A nanobody against an MmcQ/YjbR family DNA-binding protein

The starting design was a 119-residue nanobody modelled against a helical face of an MmcQ/YjbR family DNA-binding protein, possibly a single domain of it. All structures and changes in binding described here were computed, and none was confirmed by experiment. Numbering is sequential along each chain and follows no antibody scheme.

Target: MINRNEIFAYVKEKFDSEPDYPWLKFPNYAVLRHNGNGKWYGLIMNVPRIKLGLSGEGSIDIINLKCDPGFNSLLRNEQGILPAYHMNKEHWITIVLDSLFPKEEIYNLINWSYDLTK

Starting design: QVQLQESGGGLVQAGGSLRLSCAASGTISSFFLDGWYRQAPGKQREWVAGISYRGITDYADFVKGRFTISRDNAKNTVFLQMNSLKPEDTAVYYCNRLYFSGLRPYNPWGKGTQVTVSS

Modelled complex:
């Protein structure tokens, strides 16, 4: 399990990347983008659990990451990984941040998304 | 670094079977994904089947019920059992692994093995 502030610290250290908040209506939706070309490699949202098919009340933080379509379906079989929310489901996945999916593997998938979007 | 080598391709009559192997050399990480892909002449490479580090499998619709992916972790080898082969299955078959070392992604491909299904 990981929180968005840990991700922000990680991408700042590794990529000199800071979150961008382009939507006034959704002030805590954070885009992670490359400094040079502006391409998105991540999107952090706070989403009601029911919209993700999850049990329990309230909302939860997710991150959308780019992935290879060939491995997308396999990744979605992991606990805490879902079909992409509000993004292309073939090329993106959703990771629930407050889940049992290991923090180290979340960092690995962030790094992969960064490489795929260069 | 992981290196991948496919074997088991060849010529087979329609309705026949082949078993492909993908031998991986190098260290095994705690999180990795293996896949089989194929590419016919003049077509884009397409995903066929995958198996996760935990042994969960998935298949493209066009091979479901005919192909089975498996892995022998002791031998670091991935297999694709192909049954009820059709001429449309004719392609070069590639294996591919996604793994991570030092938080860096690695996604090597094998060199491929030719499968030819005659009508």
């Amino acid at each position: 399990m990981i929180n968005r502030n840990e991700i922000f610290a990680y991408v700042k250290e590794k990529f000199d990347s800071e979150p961008d908040y382009p939507w006034l209506k959704f002030p805590n939706y954070a885009v992670l983008r490359h400094n040079g070309n502006g391409k998105w490699y991540g999107l952090i949202m706070n989403v009601p659990r029911i919209k993700l098919g999850l049990s329990g009340e309230g909302s939860i933080d997710i991150i959308n990451l780019k992935c290879d379509p060939g491995f997308n379906s396999l990744l979605r079989n992991e606990q805490g990984i879902l079909p992409a929310y509000h993004m292309n489901k073939e090329h993106w996945i959703t990771i629930v941040l407050d889940s049992l999916f290991p923090k180290e593997e979340i960092y690995n998938l962030i790094n992969w998304s960064y490489d795929l979007t260069k | 670094q992981v290196q991948l080598q496919e074997s088991g391709g060849g010529l087979v009559q329609a309705g026949g079977s082949l078993r492909l192997s993908c031998a991986a050399s190098g260290t095994i990480s705690s999180f990795f994904l293996d896949g089989w892909y194929r590419q016919a002449p003049g077509k884009q490479r397409e995903w066929v089947a995958g198996i996760s580090y935990r042994g969960i499998t998935d298949y493209a619709d066009f091979v479901k019920g005919r192909f089975t992916i498996s892995r022998d972790n002791a031998k670091n080898t991935v297999f694709l059992q192909m049954n009820s082969l059709k001429p449309e299955d004719t392609a070069v078959y590639y294996c591919n692994r996604l793994y991570f070392s030092g938080l860096r992604p690695y996604n090597p491909w094998g060199k491929g093995t030719q499968v030819t299904v005659s009508s």

In CDR1, the binder's F31 lay against target F101 and E105, and L33 against F71, L74 and L75. Framework W47 rested on target G70 and hydrogen-bonded to its backbone. In CDR2, Y53 hydrogen-bonded to target E78, R54 formed a salt bridge with it, I56 touched N77, and D58 hydrogen-bonded to S73. In CDR3, N96 met target F71, while L98, F100 and P105 gathered around W112, and the backbone of L103 hydrogen-bonded to N111. Every mutation below was made in the binder, on the running best.

Step 1. R54K and I56V were made together, and the predicted outcome was a gain of affinity. In CDR2, K54 kept the salt bridge to target E78, and the smaller V56 still touched N77. These unchanged contacts did not explain the gain, and neither mutation could be credited alone. Both were carried forward in the new running best.

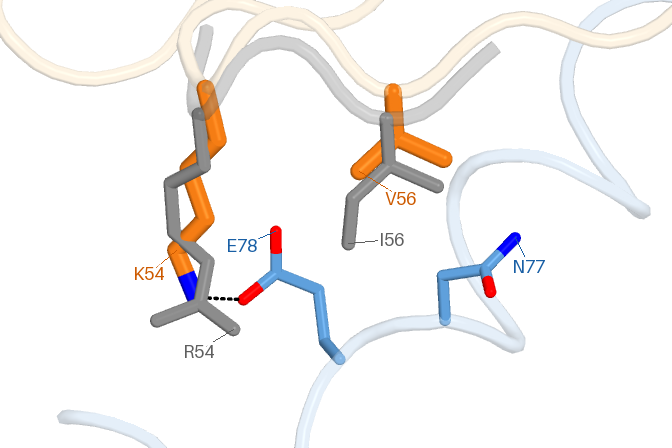
R54K and I56V beside target N77 and E78, with old side chains gray, new ones orange and target residues blue. In every panel, a dashed line is a polar contact in that particular model; the description keeps to bonds found in a majority of the models.

Step 2. Once T57I and F100R were made, the binder was predicted to grip far more loosely than the running best. T57 had only grazed target L74, whereas F100 had lain against N108 and W112. The variant could not be placed reliably. Trading a ring for a charge beside W112 was a plausible cause, though T57I may have contributed. Both were dropped.

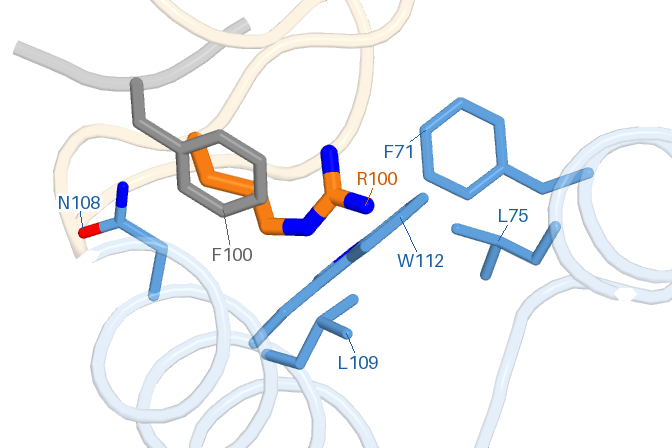
F100R with target F71, L75, N108, L109 and W112.

Step 3. Due to F31M and L98I, the modelled interaction was severely undermined. F31, which in the running best reached target L75 as well as F101 and E105, gave way to a methionine touching E105 and L109. I98 kept leucine's partners, F71 and W112, and binder K54 added contact with E78. Losing the ring against L75 and F101 may have mattered, as may isoleucine's different branching. The pair was discarded.

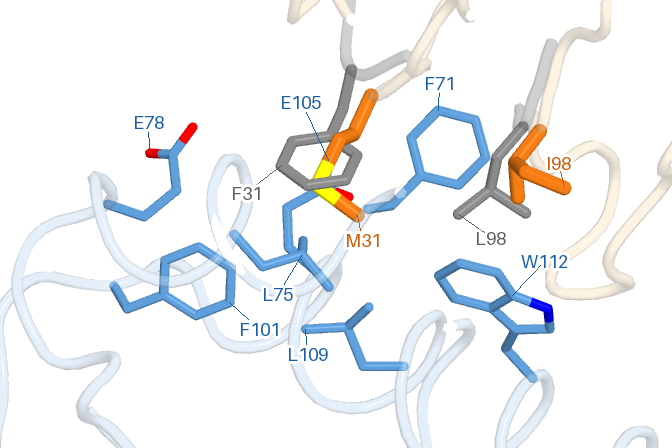
F31M and L98I with target F71, L75, F101, E105, L109 and W112.

Step 4. For F100Q, the prediction was a large loss of affinity. With glutamine replacing the ring that had met target N108 and W112, no dependable binding arrangement emerged. This mutation stood alone, so it suggested that even an uncharged polar side chain was a poor substitute for phenylalanine's broad nonpolar face. F100 stayed.

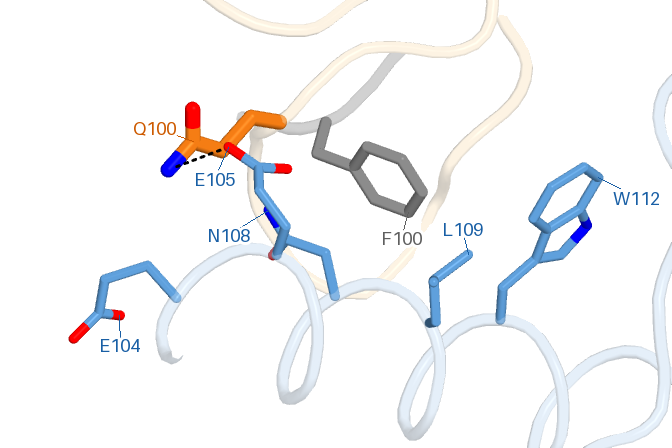
F100Q with target E104, E105, N108, L109 and W112.

Step 5. With L33F and Y53V in place, the binder was expected to hold the target much more loosely. F33 still met target F71, L74 and L75, but binder F31 lost L75, perhaps displaced by the bulkier neighbor. V53, short and without a hydroxyl, gave up tyrosine's hydrogen bond to E78 and found no lasting partner. Either change could have been responsible, and neither was kept.

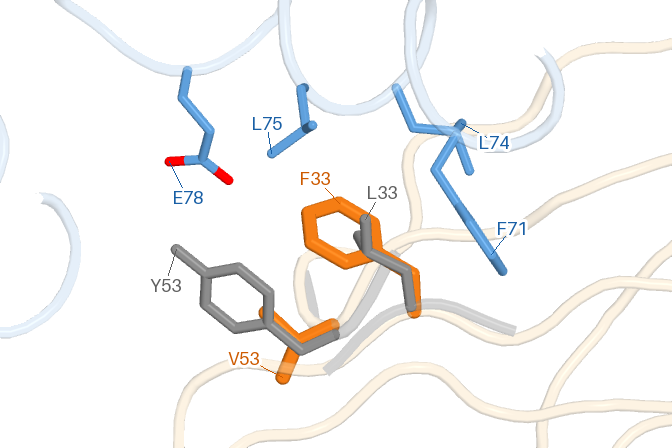
L33F and Y53V with target F71, L74, L75 and E78.

Step 6. L33Q and D58E greatly weakened the predicted interaction, and the variant's position on the target became uncertain. Glutamine put a polar amide where leucine had covered nonpolar target F71, L74 and L75. Glutamate kept the charge of D58 but lengthened the side chain that had hydrogen-bonded to S73. The first seemed the harsher change, though the two were not separated. Both were dropped.

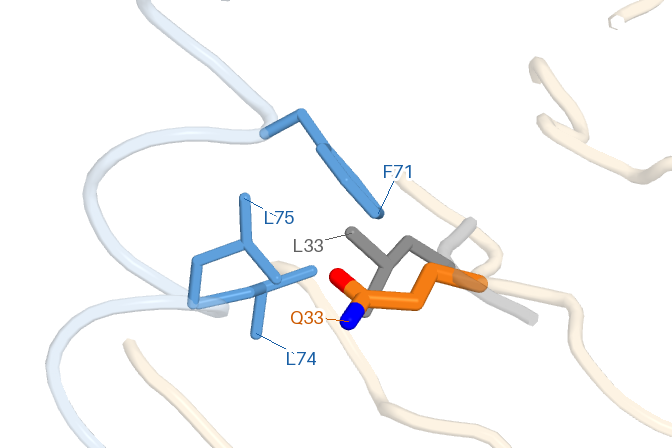
L33Q with target F71, L74 and L75.

Step 7. F31N and P105L came next, with a steep predicted loss of affinity. F31 had covered target L75, F101 and E105, and P105 had sat against N111, W112 and D115. No trustworthy placement was found for the variant. It lacked both an aromatic ring in CDR1 and a backbone restraint in CDR3, and either could have been costly. The running best stood.

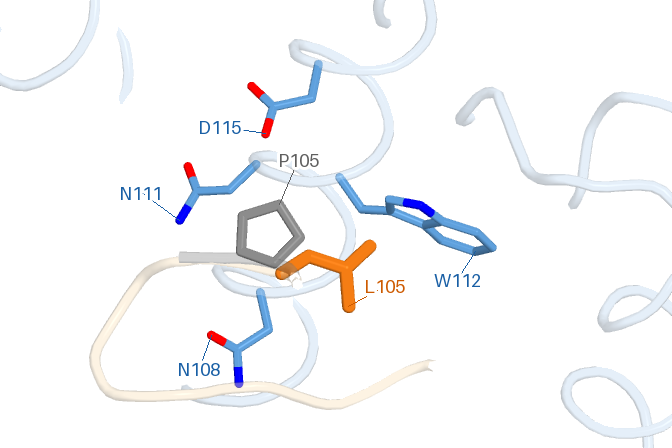
P105L near target N108, N111, W112 and D115, with the variant laid onto the earlier design's pose.

Step 8. After S30T, the binder was predicted to grip about as tightly as the running best. S30 in CDR1 had only brushed target E105, and T30 made no persistent contact. The position appeared too peripheral for an extra methyl group to matter, and serine was retained.

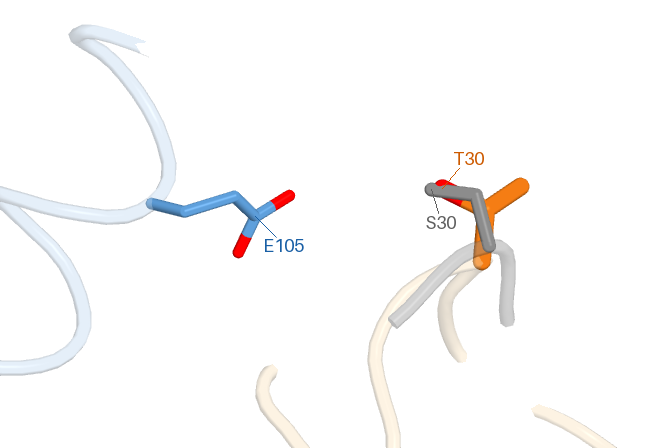
S30T near target E105.

Step 9. G50K and N96L badly undermined the modelled interaction. In the running best, G50 lay just at the edge of target L74 and N96 only skimmed F71. The variant had no reliable placement. A long, charged lysine may not have fitted in glycine's space beside this nonpolar patch, but the effect of N96L could not be separated out. Neither was kept.

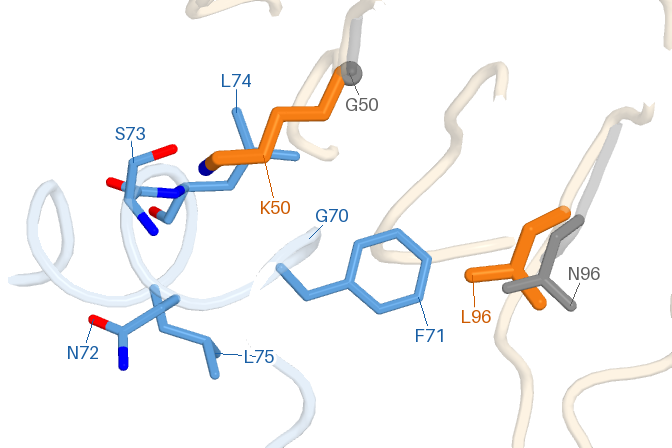
G50K and N96L near target G70, F71, L74 and L75, with the variant laid onto the earlier design's pose.

Step 10. For L103Y, the predicted outcome was a gain of affinity. L103 in CDR3 had contributed a backbone hydrogen bond to target N111. Y103 instead lay against E104, Y107 and N108. A broad ring with a polar tip probably suited this partly aromatic, partly polar helix surface, extending the interface enough to outweigh the lost bond. L103Y joined R54K and I56V in the running best.

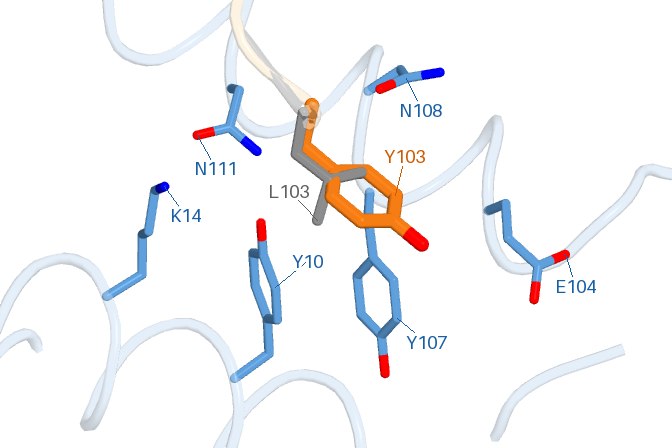
L103Y with target E104, Y107, N108 and N111.

Step 11. Once D34M and Y53H were made, the predicted grip was far looser, and the binder could not be positioned with confidence. D34 had made only glancing contact with target F71 and L74, while Y53 had leaned on and hydrogen-bonded to E78. The shorter histidine may have failed to reproduce that bond, or methionine may have crowded the nonpolar patch. Both were dropped.

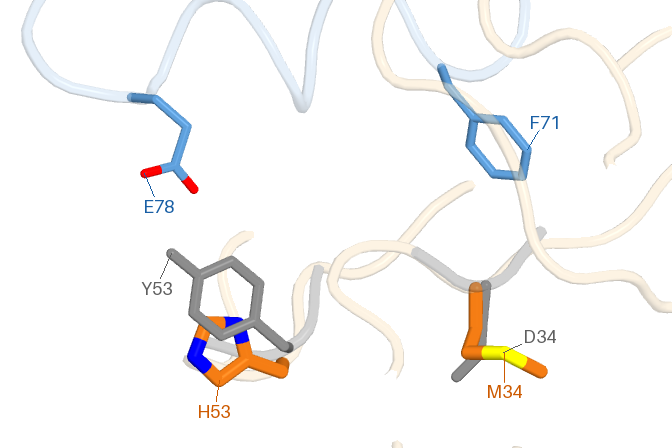
Y53H and D34M near target F71 and E78, with the variant laid onto the earlier design's pose.

Step 12. P105L, this time alone, severely undermined the predicted interaction. Leucine kept target W112 but lost N111 and D115, and binder Y103 slipped off Y107. Proline's ring restricts the backbone, so it may have been holding CDR3 in shape as well as fitting the helix. P105 stayed.

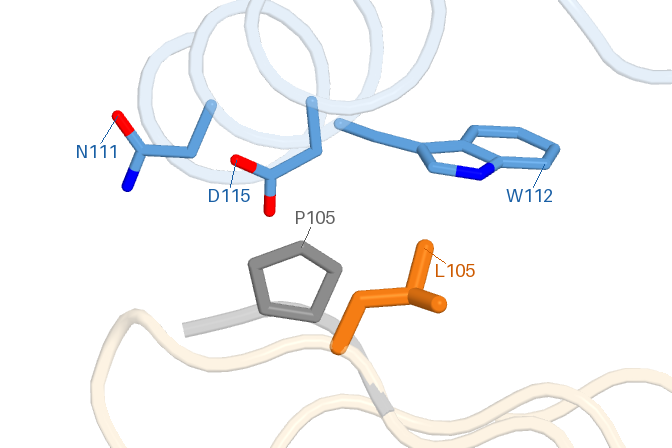
P105L with target N111, W112 and D115.

Step 13. For L33W, the computed outcome was a large loss of affinity. Leucine had nestled among target F71, L74 and L75, whereas the tryptophan variant yielded no credible placement. Taken with the paired phenylalanine and glutamine variants, this suggested that the site needed a nonpolar side chain of about leucine's size. L33 was retained.

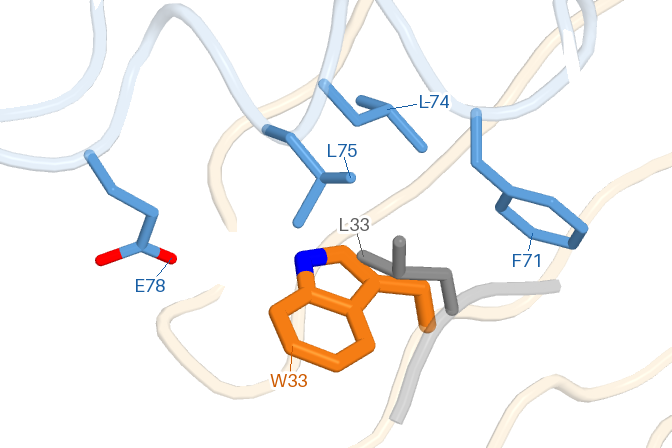
L33W with target F71, L74, L75 and E78.

Step 14. With F31D, the binder was expected to grip far more loosely, and its placement was uncertain. Aspartate removed the ring from target L75 and F101 and would have brought a negative charge near E105. Repulsion may have contributed, but the missing ring was the feature shared with the methionine and asparagine variants. F31 stayed.

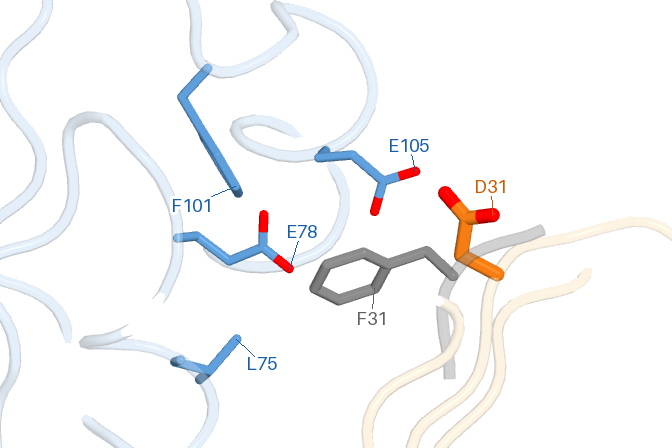
F31D with target L75, E78, F101 and E105.

Step 15. Due to P105R, the modelled interaction was greatly weakened. Arginine might have paired with target D115, but it touched only W112, losing N111 and D115 just as leucine had. That such different side chains behaved alike pointed to proline's compact, rigid shape as the useful feature. The mutation was dropped.

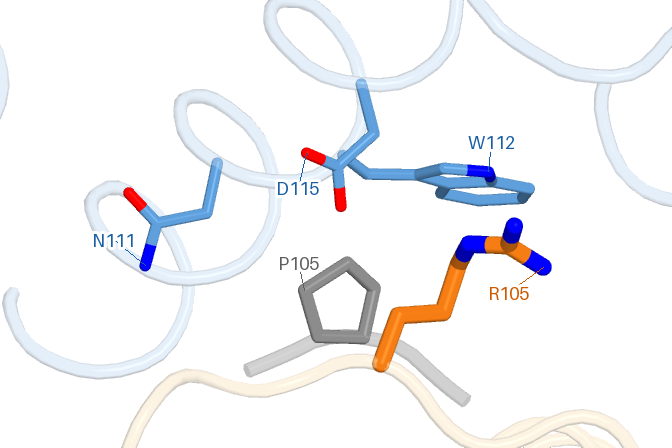
P105R with target N111, W112 and D115.

Step 16. L98W and F100E together gave a large predicted loss of affinity. W98 kept target W112 but lost F71. E100 kept N108, lost W112 and sat close to the similarly charged E105. Binder Y37 gained a hydrogen bond to target D68 and Y106 reached W112, but L33 lost L74, and Y103 lost E104 and Y107. The interface seemed to have shifted, perhaps through both bulk and repulsion. Neither mutation was kept.

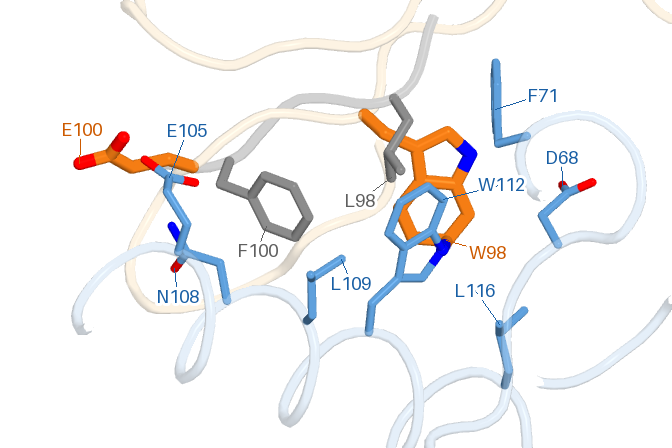
L98W and F100E with target D68, F71, E105, N108, L109 and W112.

Step 17. Once L98F was made, the predicted grip was far looser than that of the running best. F98 touched target F71 and W112 just as leucine had, so the contacts did not explain the loss. Alongside the paired isoleucine and tryptophan variants, it hinted that leucine's particular shape fitted best between those rings. L98 stayed.

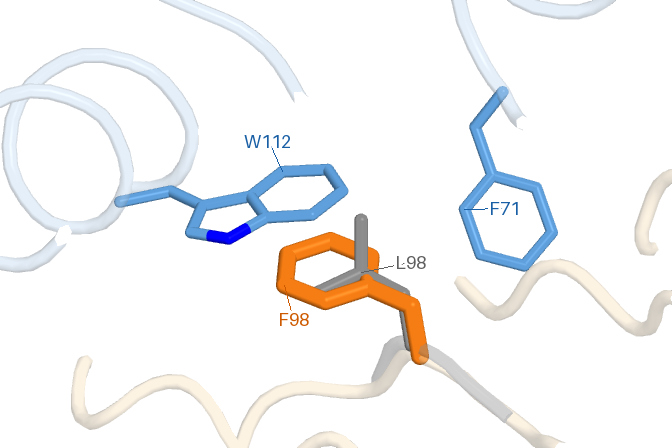
L98F with target F71 and W112.

Step 18. G50A left the modelled interaction essentially undisturbed. Where glycine had scarcely reached target L74, alanine met F71 and L74, and binder S52 and V56 also settled against L74. There appeared to be room for a methyl group, but the extra contact brought no clear predicted benefit. G50 was retained.

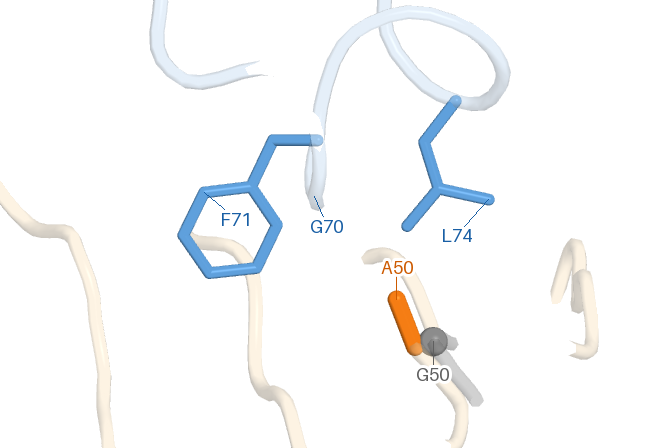
G50A with target G70, F71 and L74.

Step 19. For S52R, the prediction was a large loss of affinity. S52 had only grazed target L74. R52 lay against E78 and formed a salt bridge with it, but binder K54 lost its own bridge and Y53 no longer leaned on E78. The arginine apparently competed for a residue that was already well engaged. It was dropped.

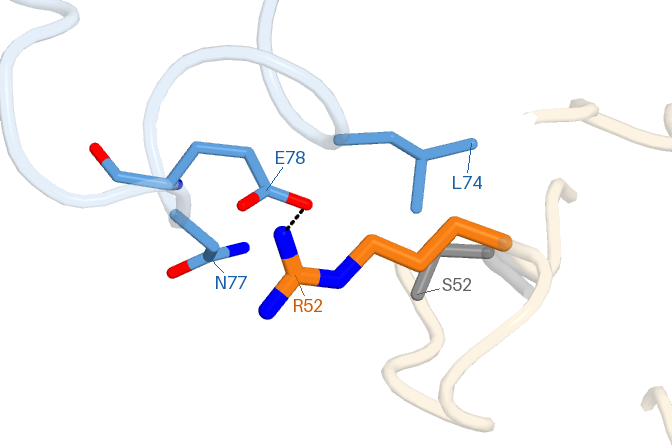
S52R with target L74, N77 and E78.

The best design overall came from step 10 and carried R54K, I56V and L103Y. It was predicted to bind far better than the starting design, with a confidently modelled interface.

Final design: QVQLQESGGGLVQAGGSLRLSCAASGTISSFFLDGWYRQAPGKQREWVAGISYKGVTDYADFVKGRFTISRDNAKNTVFLQMNSLKPEDTAVYYCNRLYFSGYRPYNPWGKGTQVTVSS

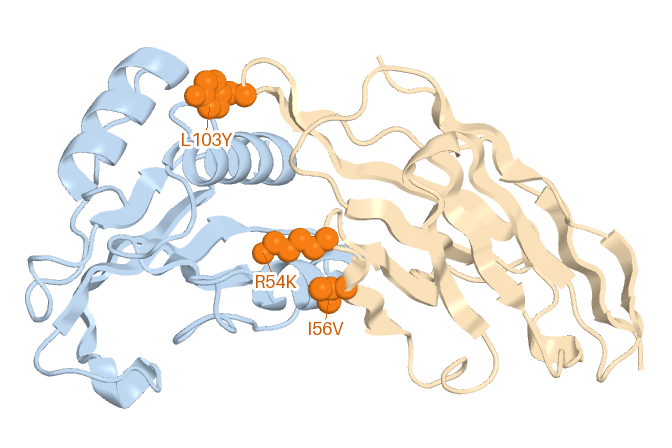
The whole final complex, with the target pale blue, the binder pale orange and the side chains that differ from the start as orange spheres.

Against this target, the predictions favored close-fitting nonpolar side chains at the center of the interface. That meant leucine at binder position 33 for target F71, L74 and L75, and leucine at 98 between F71 and W112. They favored phenylalanine at 31 for L75, F101 and E105, phenylalanine at 100 for N108 and W112, and proline at 105 for N111, W112 and D115. The one gain traceable to a single mutation came from tyrosine at 103, against E104, Y107 and N108.

On the polar side, the favored design engaged target E78 with Y53 and K54, N77 with V56, S73 with D58, and G70 with W47, though none of these was tested alone. The predictions argued against larger aromatics at 33 or 98, polar or charged residues at 31 or 100, replacing P105, and adding an arginine at 52 to compete for E78. Small changes at 30 and 50 were tolerated, but added contacts did not by themselves improve predicted binding.